Biochemist: Our target is a DUF4890 domain-containing protein from Bacteroidales: MTVLCSLPMSAQKRGQRLSPEEMVNKKVEQLDKVLTLTDSQEKSVRSLYTDFYSKAIKREERKAKLDELNKSIEALLTDEQKKAFTEWNSKKAERASKRKQ

The starting antibody Fv is: VH: EVQLQESGPSLVKPSQTLSLTCSVTGDSIEFYDWSWIRKFPGNKLEYMGYIYPGGSTYYHPSLKSRISITRDTSKNQYYLQLNSVTTEDTATYYCARHTPRYWGQGTSVTVSS VL: DIVLTQSPATLSVTPGDSVSLSCRASQSISEFLHWYQQKSHESPRLLIKYATTLLSGIPSRFSGSGSGTDFTLSINSVETEDFGMYFCQQQYTSLRTFGGGTKLEIK

In silico complex, binder last:
């Protein structure tokens, strides 16, 4: 089965594609950089990303599935981490909006 | 608390296979990636490879033809096999858990006839 | 392969001096750089992850800065226990690589 959602957001090229495990590592590392995850949180977040990248997701479902994933991650966080997570996500949305102007 | 300990021979003859075991306590090896890293004489460190939670592996390209990293989740151990060793494989070998934050104590391996 | 060049190779200082150790990457690695200390007969110890995040239990005299290709480890007021080897390591690519190290030694 071709799993489009398991491929990196960057261009997919022969001989340069990232495996699902590599994508999970990159995402976990990005969150750990922003949030400073505990070992327990890291295990849970890794499991959530592993599940997310193991399933085929239709293009029209991608935003909803990503929102669902982010809510699951948020449920694992302390109040302080939630603030950082929200801020980080808001900055990504702001940058995307400015590029479309 | 997570602890890692390497075990295996300290002396291996050229052309033989180096086999090392990492025993892990305090965490399951089914989570995180688990690495083998070696330090050569002269203080150079090389990330040899690692095994992912799903069991697939990544290997240093220069070692790919002769390295194997495997695990036994029931024993909570993972393993290094390095085939066809030469004196240039003389090093201290470490097992480590992602990032890596936790390291074993290291085991010194000499390849000599 | 991403090459990490550490400088200087050796840095001789007196306890109480403040120092900076350089790690330069051959291409951008964003902030995916870690710093380790290794003393004689010990395993490496992670000091800083992701260029700037100090690990719990590491003295606050250690700090990290930089992103992209140029990274710095700073030690304010070096203590005798700080002498040893320092390595940077990138985790931006699947082939993880280390720098050649800087030896911090007593003058």
């Amino acid at each position: 089965m071709t799993v489009l959602c398991s491929l990196p957001m960057s261009a997919q090229k022969r001989g340069q594609r990232l495996s699902p495990e590599e994508m999970v590592n990159k995402k976990v590392e990005q969150l750990d950089k922003v949030l400073t995850l505990t070992d327990s949180q890291e295990k849970s977040v890794r499991s959530l990303y592993t599940d997310f990248y193991s399933k085929a997701i239709k293009r029209e479902e991608r935003k909803a599935k990503l929102d669902e994933l982010n809510k699951s991650i948020e449920a694992l966080l302390t109040d302080e981490q939630k603030k950082a997570f929200t801020e980080w996500n808001s900055k990504k949305a702001e940058r995307a909006s400015k590029r479309k102007q | 608390e997570v602890q890692l300990q390497e075990s295996g021979p300290s002396l291996v003859k050229p052309s033989q296979t180096l086999s090392l075991t990492c025993s892990v306590t305090g965490d399951s090896i089914e989570f995180y990636d688990w690495s083998w890293i070696r330090k050569f004489p002269g203080n150079k460190l090389e990330y040899m490879g690692y095994i992912y939670p799903g069991g697939s592996t990544y290997y240093h390209p220069s070692l790919k033809s002769r390295i194997s990293i495997t695990r036994d989740t029931s024993k909570n151990q993972y393993y290094l096999q390095l085939n066809s060793v030469t004196t240039e494989d003389t090093a201290t070998y470490y097992c480590a858990r992602h990032t890596p934050r936790y390291w074993g104590q290291g085991t010194s391996v000499t390849v000599s006839s | 392969d991403i090459v990490l060049t550490q400088s200087p190779a050796t840095l001789s200082v007196t306890p109480g001096d403040s120092v900076s150790l350089s790690c330069r990457a051959s291409q951008s690695i964003s902030e995916f750089l870690h710093w380790y200390q290794q003393k004689s007969h010990e395993s490496p110890r992670l000091l800083i992850k992701y260029a700037t995040t100090l690990l719990s239990g590491i003295p606050s005299r250690f700090s990290g800065s930089g992103s992209g290709t140029d990274f710095t480890l700073s030690i304010n007021s070096v203590e005798t226990e700080d002498f040893g080897m320092y390595f940077c390591q990138q985790q931006y690519t699947s082939l993880r690589t280390f720098g050649g190290g800087t030896k911090l030694e007593i003058k």

How does it sit?

Structural biologist: Against a charged, mostly helical surface. The heavy chain meets target E21 to N25 and D39 to K43, while the light chain lies mainly over K26 to K33. Antibody residues take H: or L:, numbered sequentially along each chain, and target residues have no prefix. All structures and binding changes here are computational estimates, not measurements.

Biochemist: What is expected of the first round, H:F31→L + H:Y102→F + L:K49→R?

Structural biologist: Binding is predicted to be greatly impaired, so the start remains the incumbent, our best so far. Originally H:F31 rests against K43, H:Y102 hydrogen-bonds to D39, and L:K49 pairs with D32. Phenylalanine lacks the hydroxyl for that D39 bond, but the variant has no reliable pose, and blame cannot be divided.

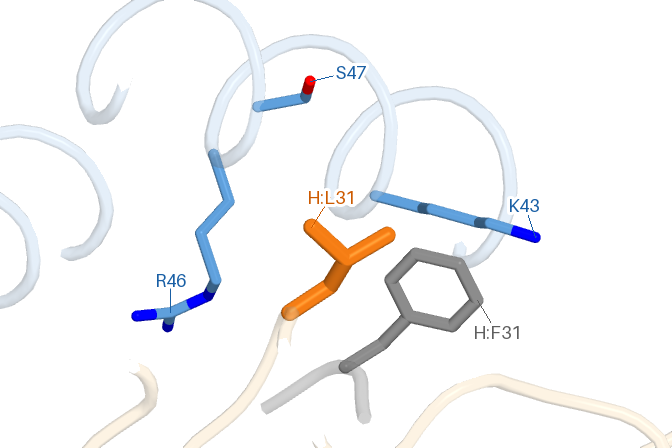
H:F31→L is shown near target K43, R46 and S47, with the old side chain gray, the new orange and target residues blue. In every panel, a dashed line is a polar contact in that particular model; only those that persist from model to model count as bonds in the text.

Biochemist: Does H:Y32→L + H:Y52→L + L:Y50→F bind more or less avidly than the incumbent?

Structural biologist: Far less avidly, by prediction, with no dependable placement. H:Y32 lay against E42 and K43 and bonded to the D39 backbone, H:Y52 covered E21 and E22, and L:Y50 bonded to D32. Removing two rings and a hydroxyl may weaken several patches at once.

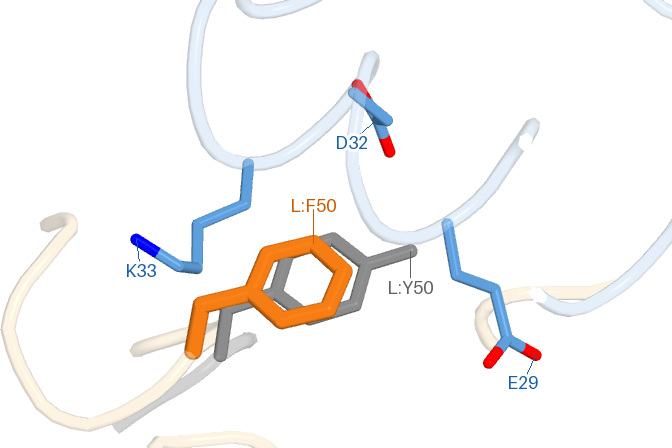
L:Y50→F is shown with target E29, D32 and K33.

Biochemist: Does H:Y32→P + H:Y102→W + L:F32→Y hurt binding?

Structural biologist: Yes, predicted binding suffers badly. The original residues met D39, E42, K43 and E29, and their replacements cannot be placed with confidence. Proline might distort the first heavy-chain loop, and tryptophan may not reproduce tyrosine's bond to D39.

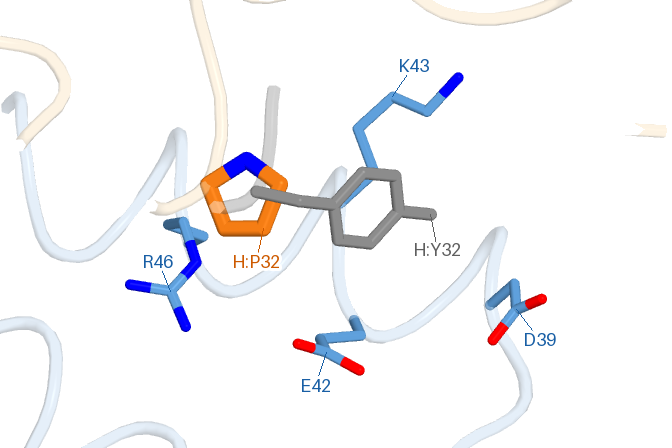
H:Y32→P is shown with target D39, E42, K43 and R46.

Biochemist: How would you categorise H:Y52→K + H:R97→H + L:F32→H?

Structural biologist: As strongly affinity-reducing in the model, with the pose unresolved. Lysine looks suited to E21 and E22, but gives up aromatic packing there. Histidine, shorter than arginine and mostly neutral, probably cannot keep H:R97's salt bridge to D39, and at L:32 it makes the ring facing E29 more polar.

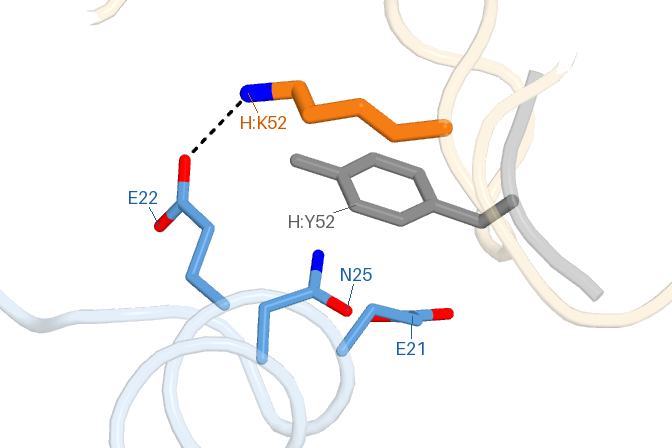
H:Y52→K is shown with target E21, E22 and N25.

Biochemist: Is binding lost with H:H98→R + L:Y50→R + L:Y92→W?

Structural biologist: Yes, computed binding declines, and the pose shifts. H:R98 replaces a hydrogen bond to E42 with salt bridges to D32 and E42, and the L:92 backbone bond moves from K26 to K33. But L:R50 only grazes the target, where tyrosine fitted against E29, D32 and K33. The new charge pairs apparently do not compensate.

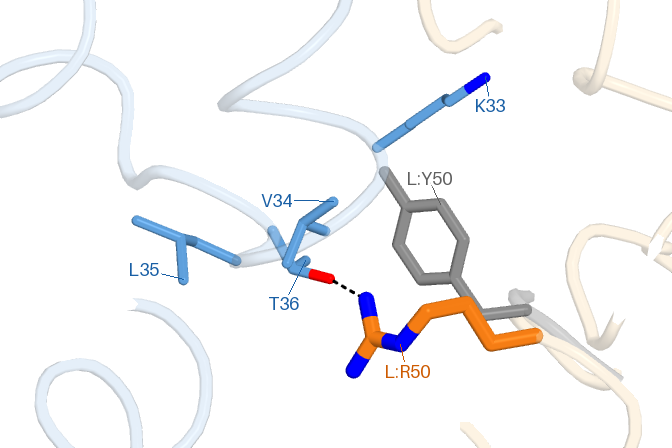
L:Y50→R is shown near target K33, V34 and T36, with the old binder laid onto the new pose.

Biochemist: What is the expected outcome of H:R101→Y alone?

Structural biologist: Binding is likely much impaired, with no trustworthy predicted pose. The arginine only brushes D39, so direct contacts do not explain it. Its charge may suit this acidic neighbourhood, or it may support the third heavy-chain loop.

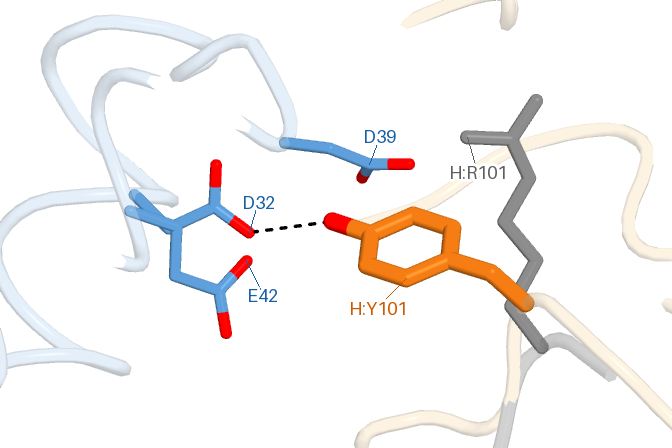
H:R101→Y is shown with target D32, D39 and E42.

Biochemist: Does H:P100→L bind more or less avidly?

Structural biologist: More avidly, by prediction, and it becomes the incumbent. Neither residue keeps steady contact with the target. Elsewhere, E22 exchanges its bond to L:S94 for hydrogen bonds to H:Y50 and H:Y52 and a salt bridge to L:R96. Removing proline's backbone constraint may let the loops settle differently.

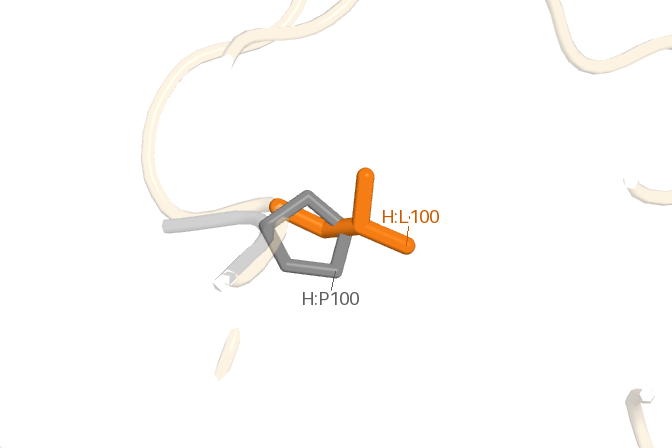
H:P100→L is shown with no target residue close enough to draw.

Biochemist: Does adding H:Y32→R + H:Y52→F + L:Y50→W hurt?

Structural biologist: Yes, severely in the model, leaving no clear pose. Arginine puts positive charge where H:Y32 leaned on K43, phenylalanine cannot keep H:Y52's bond to E22, and tryptophan may crowd L:Y50's place beside D32. This round cannot separate those effects.

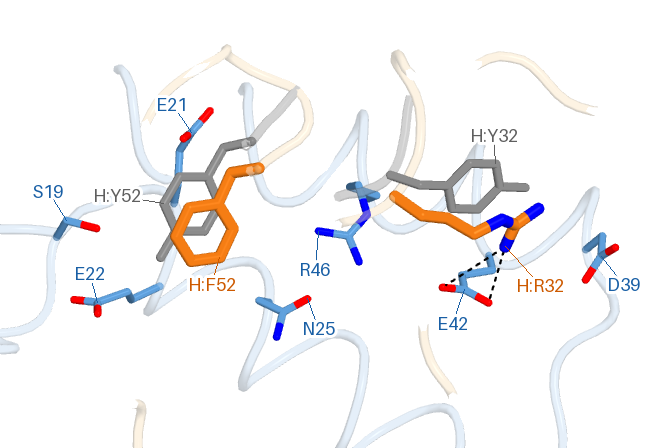
H:Y32→R + H:Y52→F is shown with target E21, E22, N25, D39, E42 and R46.

Biochemist: Which category fits H:Y50→D + H:P53→G + L:R96→K?

Structural biologist: Sharply affinity-reducing, as computed. H:Y50 and L:R96 both engaged E22, and neither replacement holds a steady contact. Aspartate may be repelled there, and lysine offers less reach than arginine. H:G53 skims E21, whereas proline skimmed R46, and may loosen the loop.

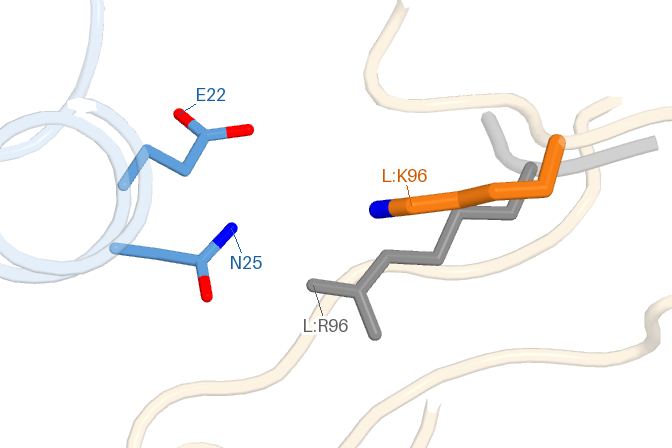
L:R96→K is shown with target E22 and N25.

Biochemist: Is binding lost with H:D33→E + H:P53→L + L:Y92→N?

Structural biologist: Yes, predicted binding falls steeply. H:E33 keeps the bond to N25, and H:L53 gains packing against R46 and T50. However, the backbone bonds from L:91 and L:92 to K26 disappear, as do the tyrosine bonds to E22. A local gain may come at the expense of the wider fit.

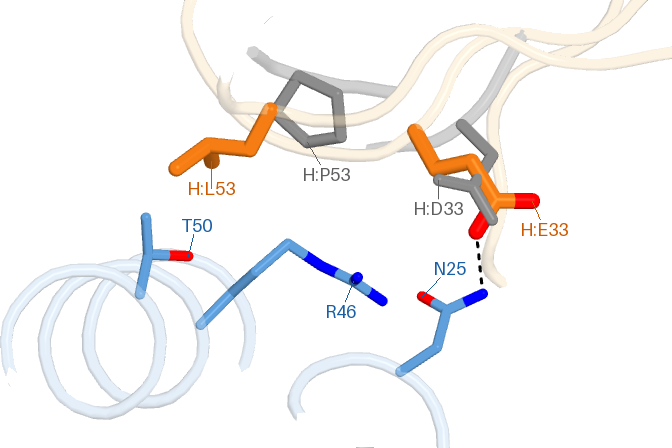
H:P53→L + H:D33→E is shown with target N25, R46 and T50.

Biochemist: What should we expect from H:Y50→L + H:Y102→V + L:S94→E?

Structural biologist: Impaired binding is expected relative to the incumbent. The aliphatic replacements lose the tyrosines' hydrogen bonds to E22 and D39. L:E94 reaches further than serine and bonds to N25, but presses its negative charge against E22, which is probably unfavourable.

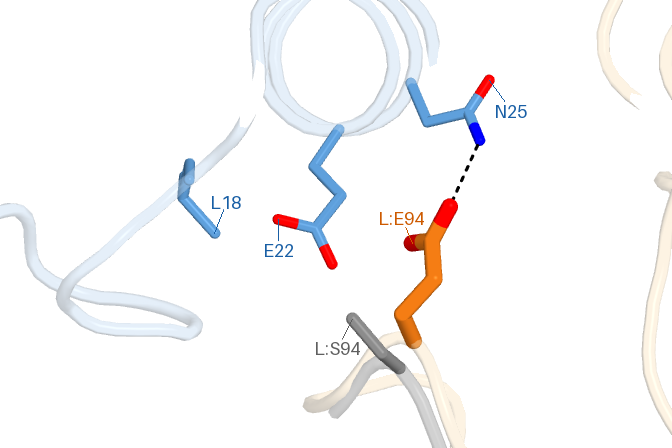
L:S94→E is shown with target L18, E22 and N25.

Biochemist: Is H:P53→R a more or less avid binder?

Structural biologist: Much less avid in the prediction, with no settled pose. Proline sits at the edge of R46. Arginine might repel that residue or alter the loop's shape, though no contacts confirm either idea.

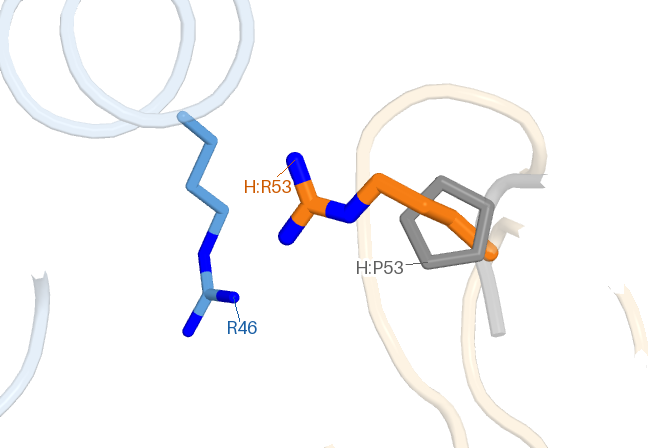
H:P53→R is shown with target R46.

Biochemist: Does H:Y50→K + H:R97→E + L:Q91→N hurt binding?

Structural biologist: Yes, the computed loss is large and the placement uncertain. The incumbent uses these positions to engage E22, D39, and both K26 and E29, respectively. Reversing the charge opposite D39 is a plausible cause, but it is not isolated.

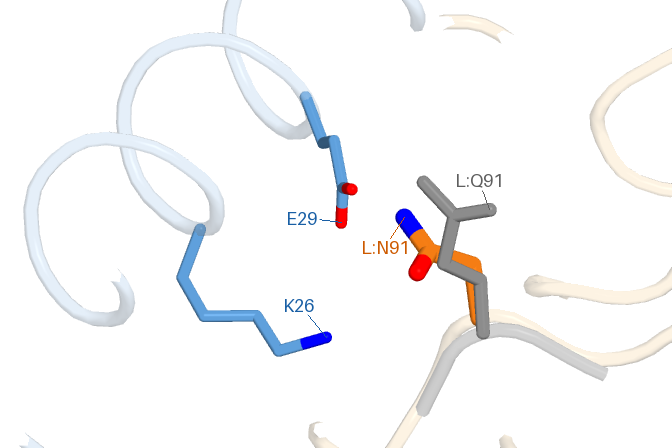
L:Q91→N is shown near target K26 and E29, with the variant laid onto the earlier design's pose.

Biochemist: How would you categorise H:Y32→F + H:D33→V + H:Y52→F?

Structural biologist: Affinity-enhancing, by prediction, so all three substitutions join H:L100 in the incumbent. H:F32 loses the bond to the D39 backbone but still lies against E42 and K43. H:F52 gives up its E22 bond and extends its packing to N25, to which H:V33 no longer bonds. H:P53 now rests on R46. The rings seem to matter more than their hydroxyls, and removing an acid near this largely acidic face may help.

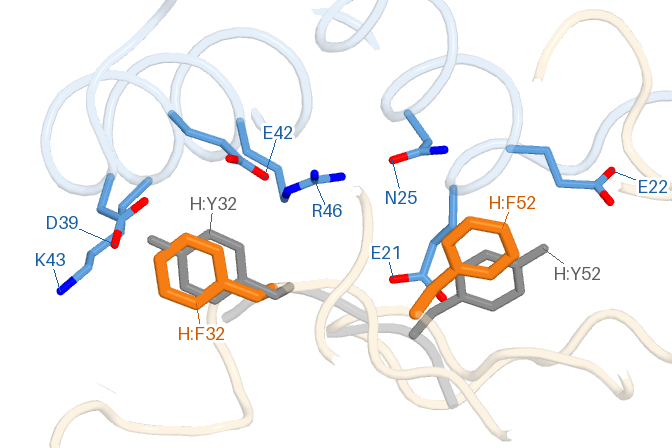
H:Y32→F + H:Y52→F is shown with target E21, E22, N25, D39, E42 and K43.

Biochemist: Is binding lost with H:G54→S + L:Q91→S + L:T93→D?

Structural biologist: No, predicted binding is gained, and this becomes the incumbent. H:S54 both bonds to and packs against E21, where glycine offered a backbone bond. The smaller L:S91 preserves a hydrogen bond to E29. L:D93 forms a salt bridge with K13, where threonine had no lasting contact. Any of them could contribute.

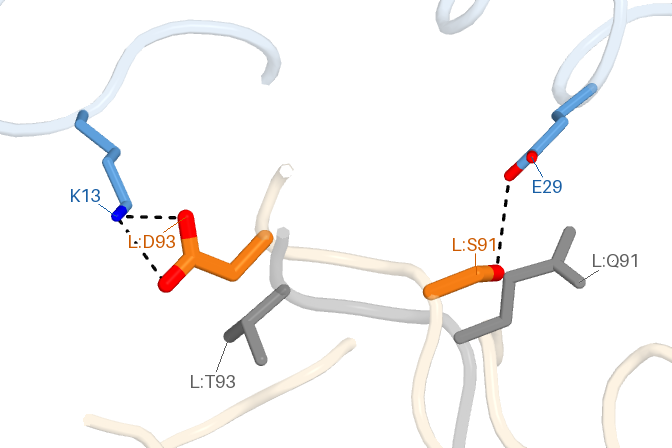
L:Q91→S + L:T93→D is shown with target K13 and E29.

Biochemist: What is the expected outcome of H:F31→L alone?

Structural biologist: Greatly impaired predicted binding, so the incumbent stays. Leucine still lies against K43, so the contacts do not explain the drop. A flat ring may cover lysine's long side chain better than a branched group does.

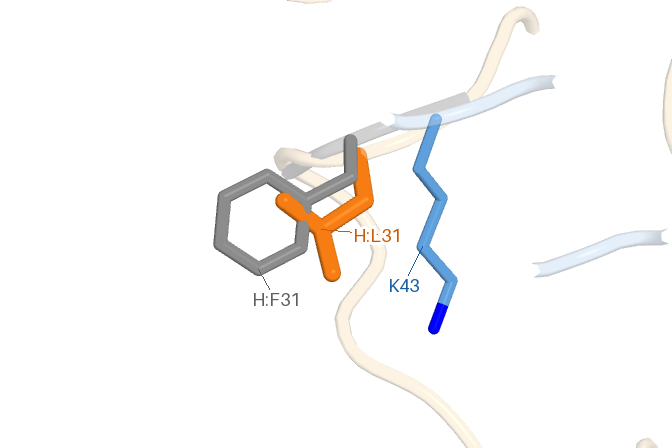
H:F31→L is shown with target K43.

Biochemist: Which design is best overall?

Structural biologist: The one carrying H:Y32→F + H:D33→V + H:Y52→F + H:G54→S + H:P100→L + L:Q91→S + L:T93→D. It has a confidently modelled interface and is predicted to bind far better than the start.

Its sequence is: VH: EVQLQESGPSLVKPSQTLSLTCSVTGDSIEFFVWSWIRKFPGNKLEYMGYIFPSGSTYYHPSLKSRISITRDTSKNQYYLQLNSVTTEDTATYYCARHTLRYWGQGTSVTVSS VL: DIVLTQSPATLSVTPGDSVSLSCRASQSISEFLHWYQQKSHESPRLLIKYATTLLSGIPSRFSGSGSGTDFTLSINSVETEDFGMYFCQQSYDSLRTFGGGTKLEIK

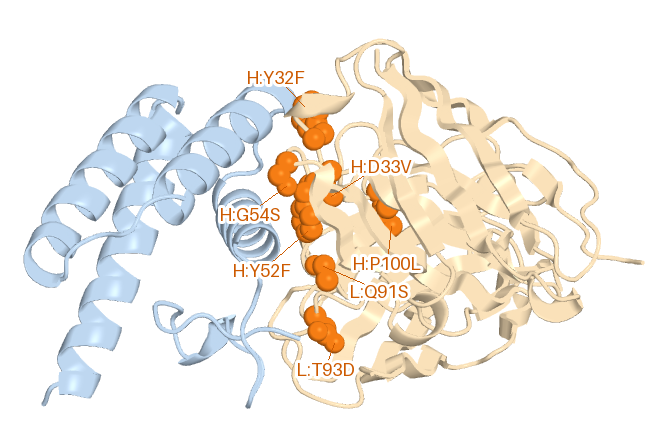
The whole final complex is shown with the target pale blue, the binder pale orange and side chains that differ from the start as orange spheres.

Biochemist: So what does this target want from a binder?

Structural biologist: The predictions favour aromatic rings laid along its long charged side chains: H:F31 and H:F32 around K43, H:F52 over E21, E22 and N25, and L:F32 and L:Y50 across E29 to K33. Among these, only H:F31 is tested alone.

Around the rings, they favour complementary charges: H:R97 with D39, L:K49 with D32, L:R96 with E29, and H:D27, L:E31 and L:D93 with K43, K33 and K13, respectively. Hydroxyl-bearing residues suit the acids, with H:S54 and H:S56 at E21, L:S94 at E22, L:S91 at E29 and H:Y102 at D39. They also prefer leucine at H:100 and arginine at H:101, despite little direct contact.

They disfavour leucine at H:31, arginine at H:53 and tyrosine at H:101. Less certainly, because these substitutions come in groups, they argue against placing acids opposite E22 or D39, or replacing H:R97, H:Y102, L:Y50 or L:Y92.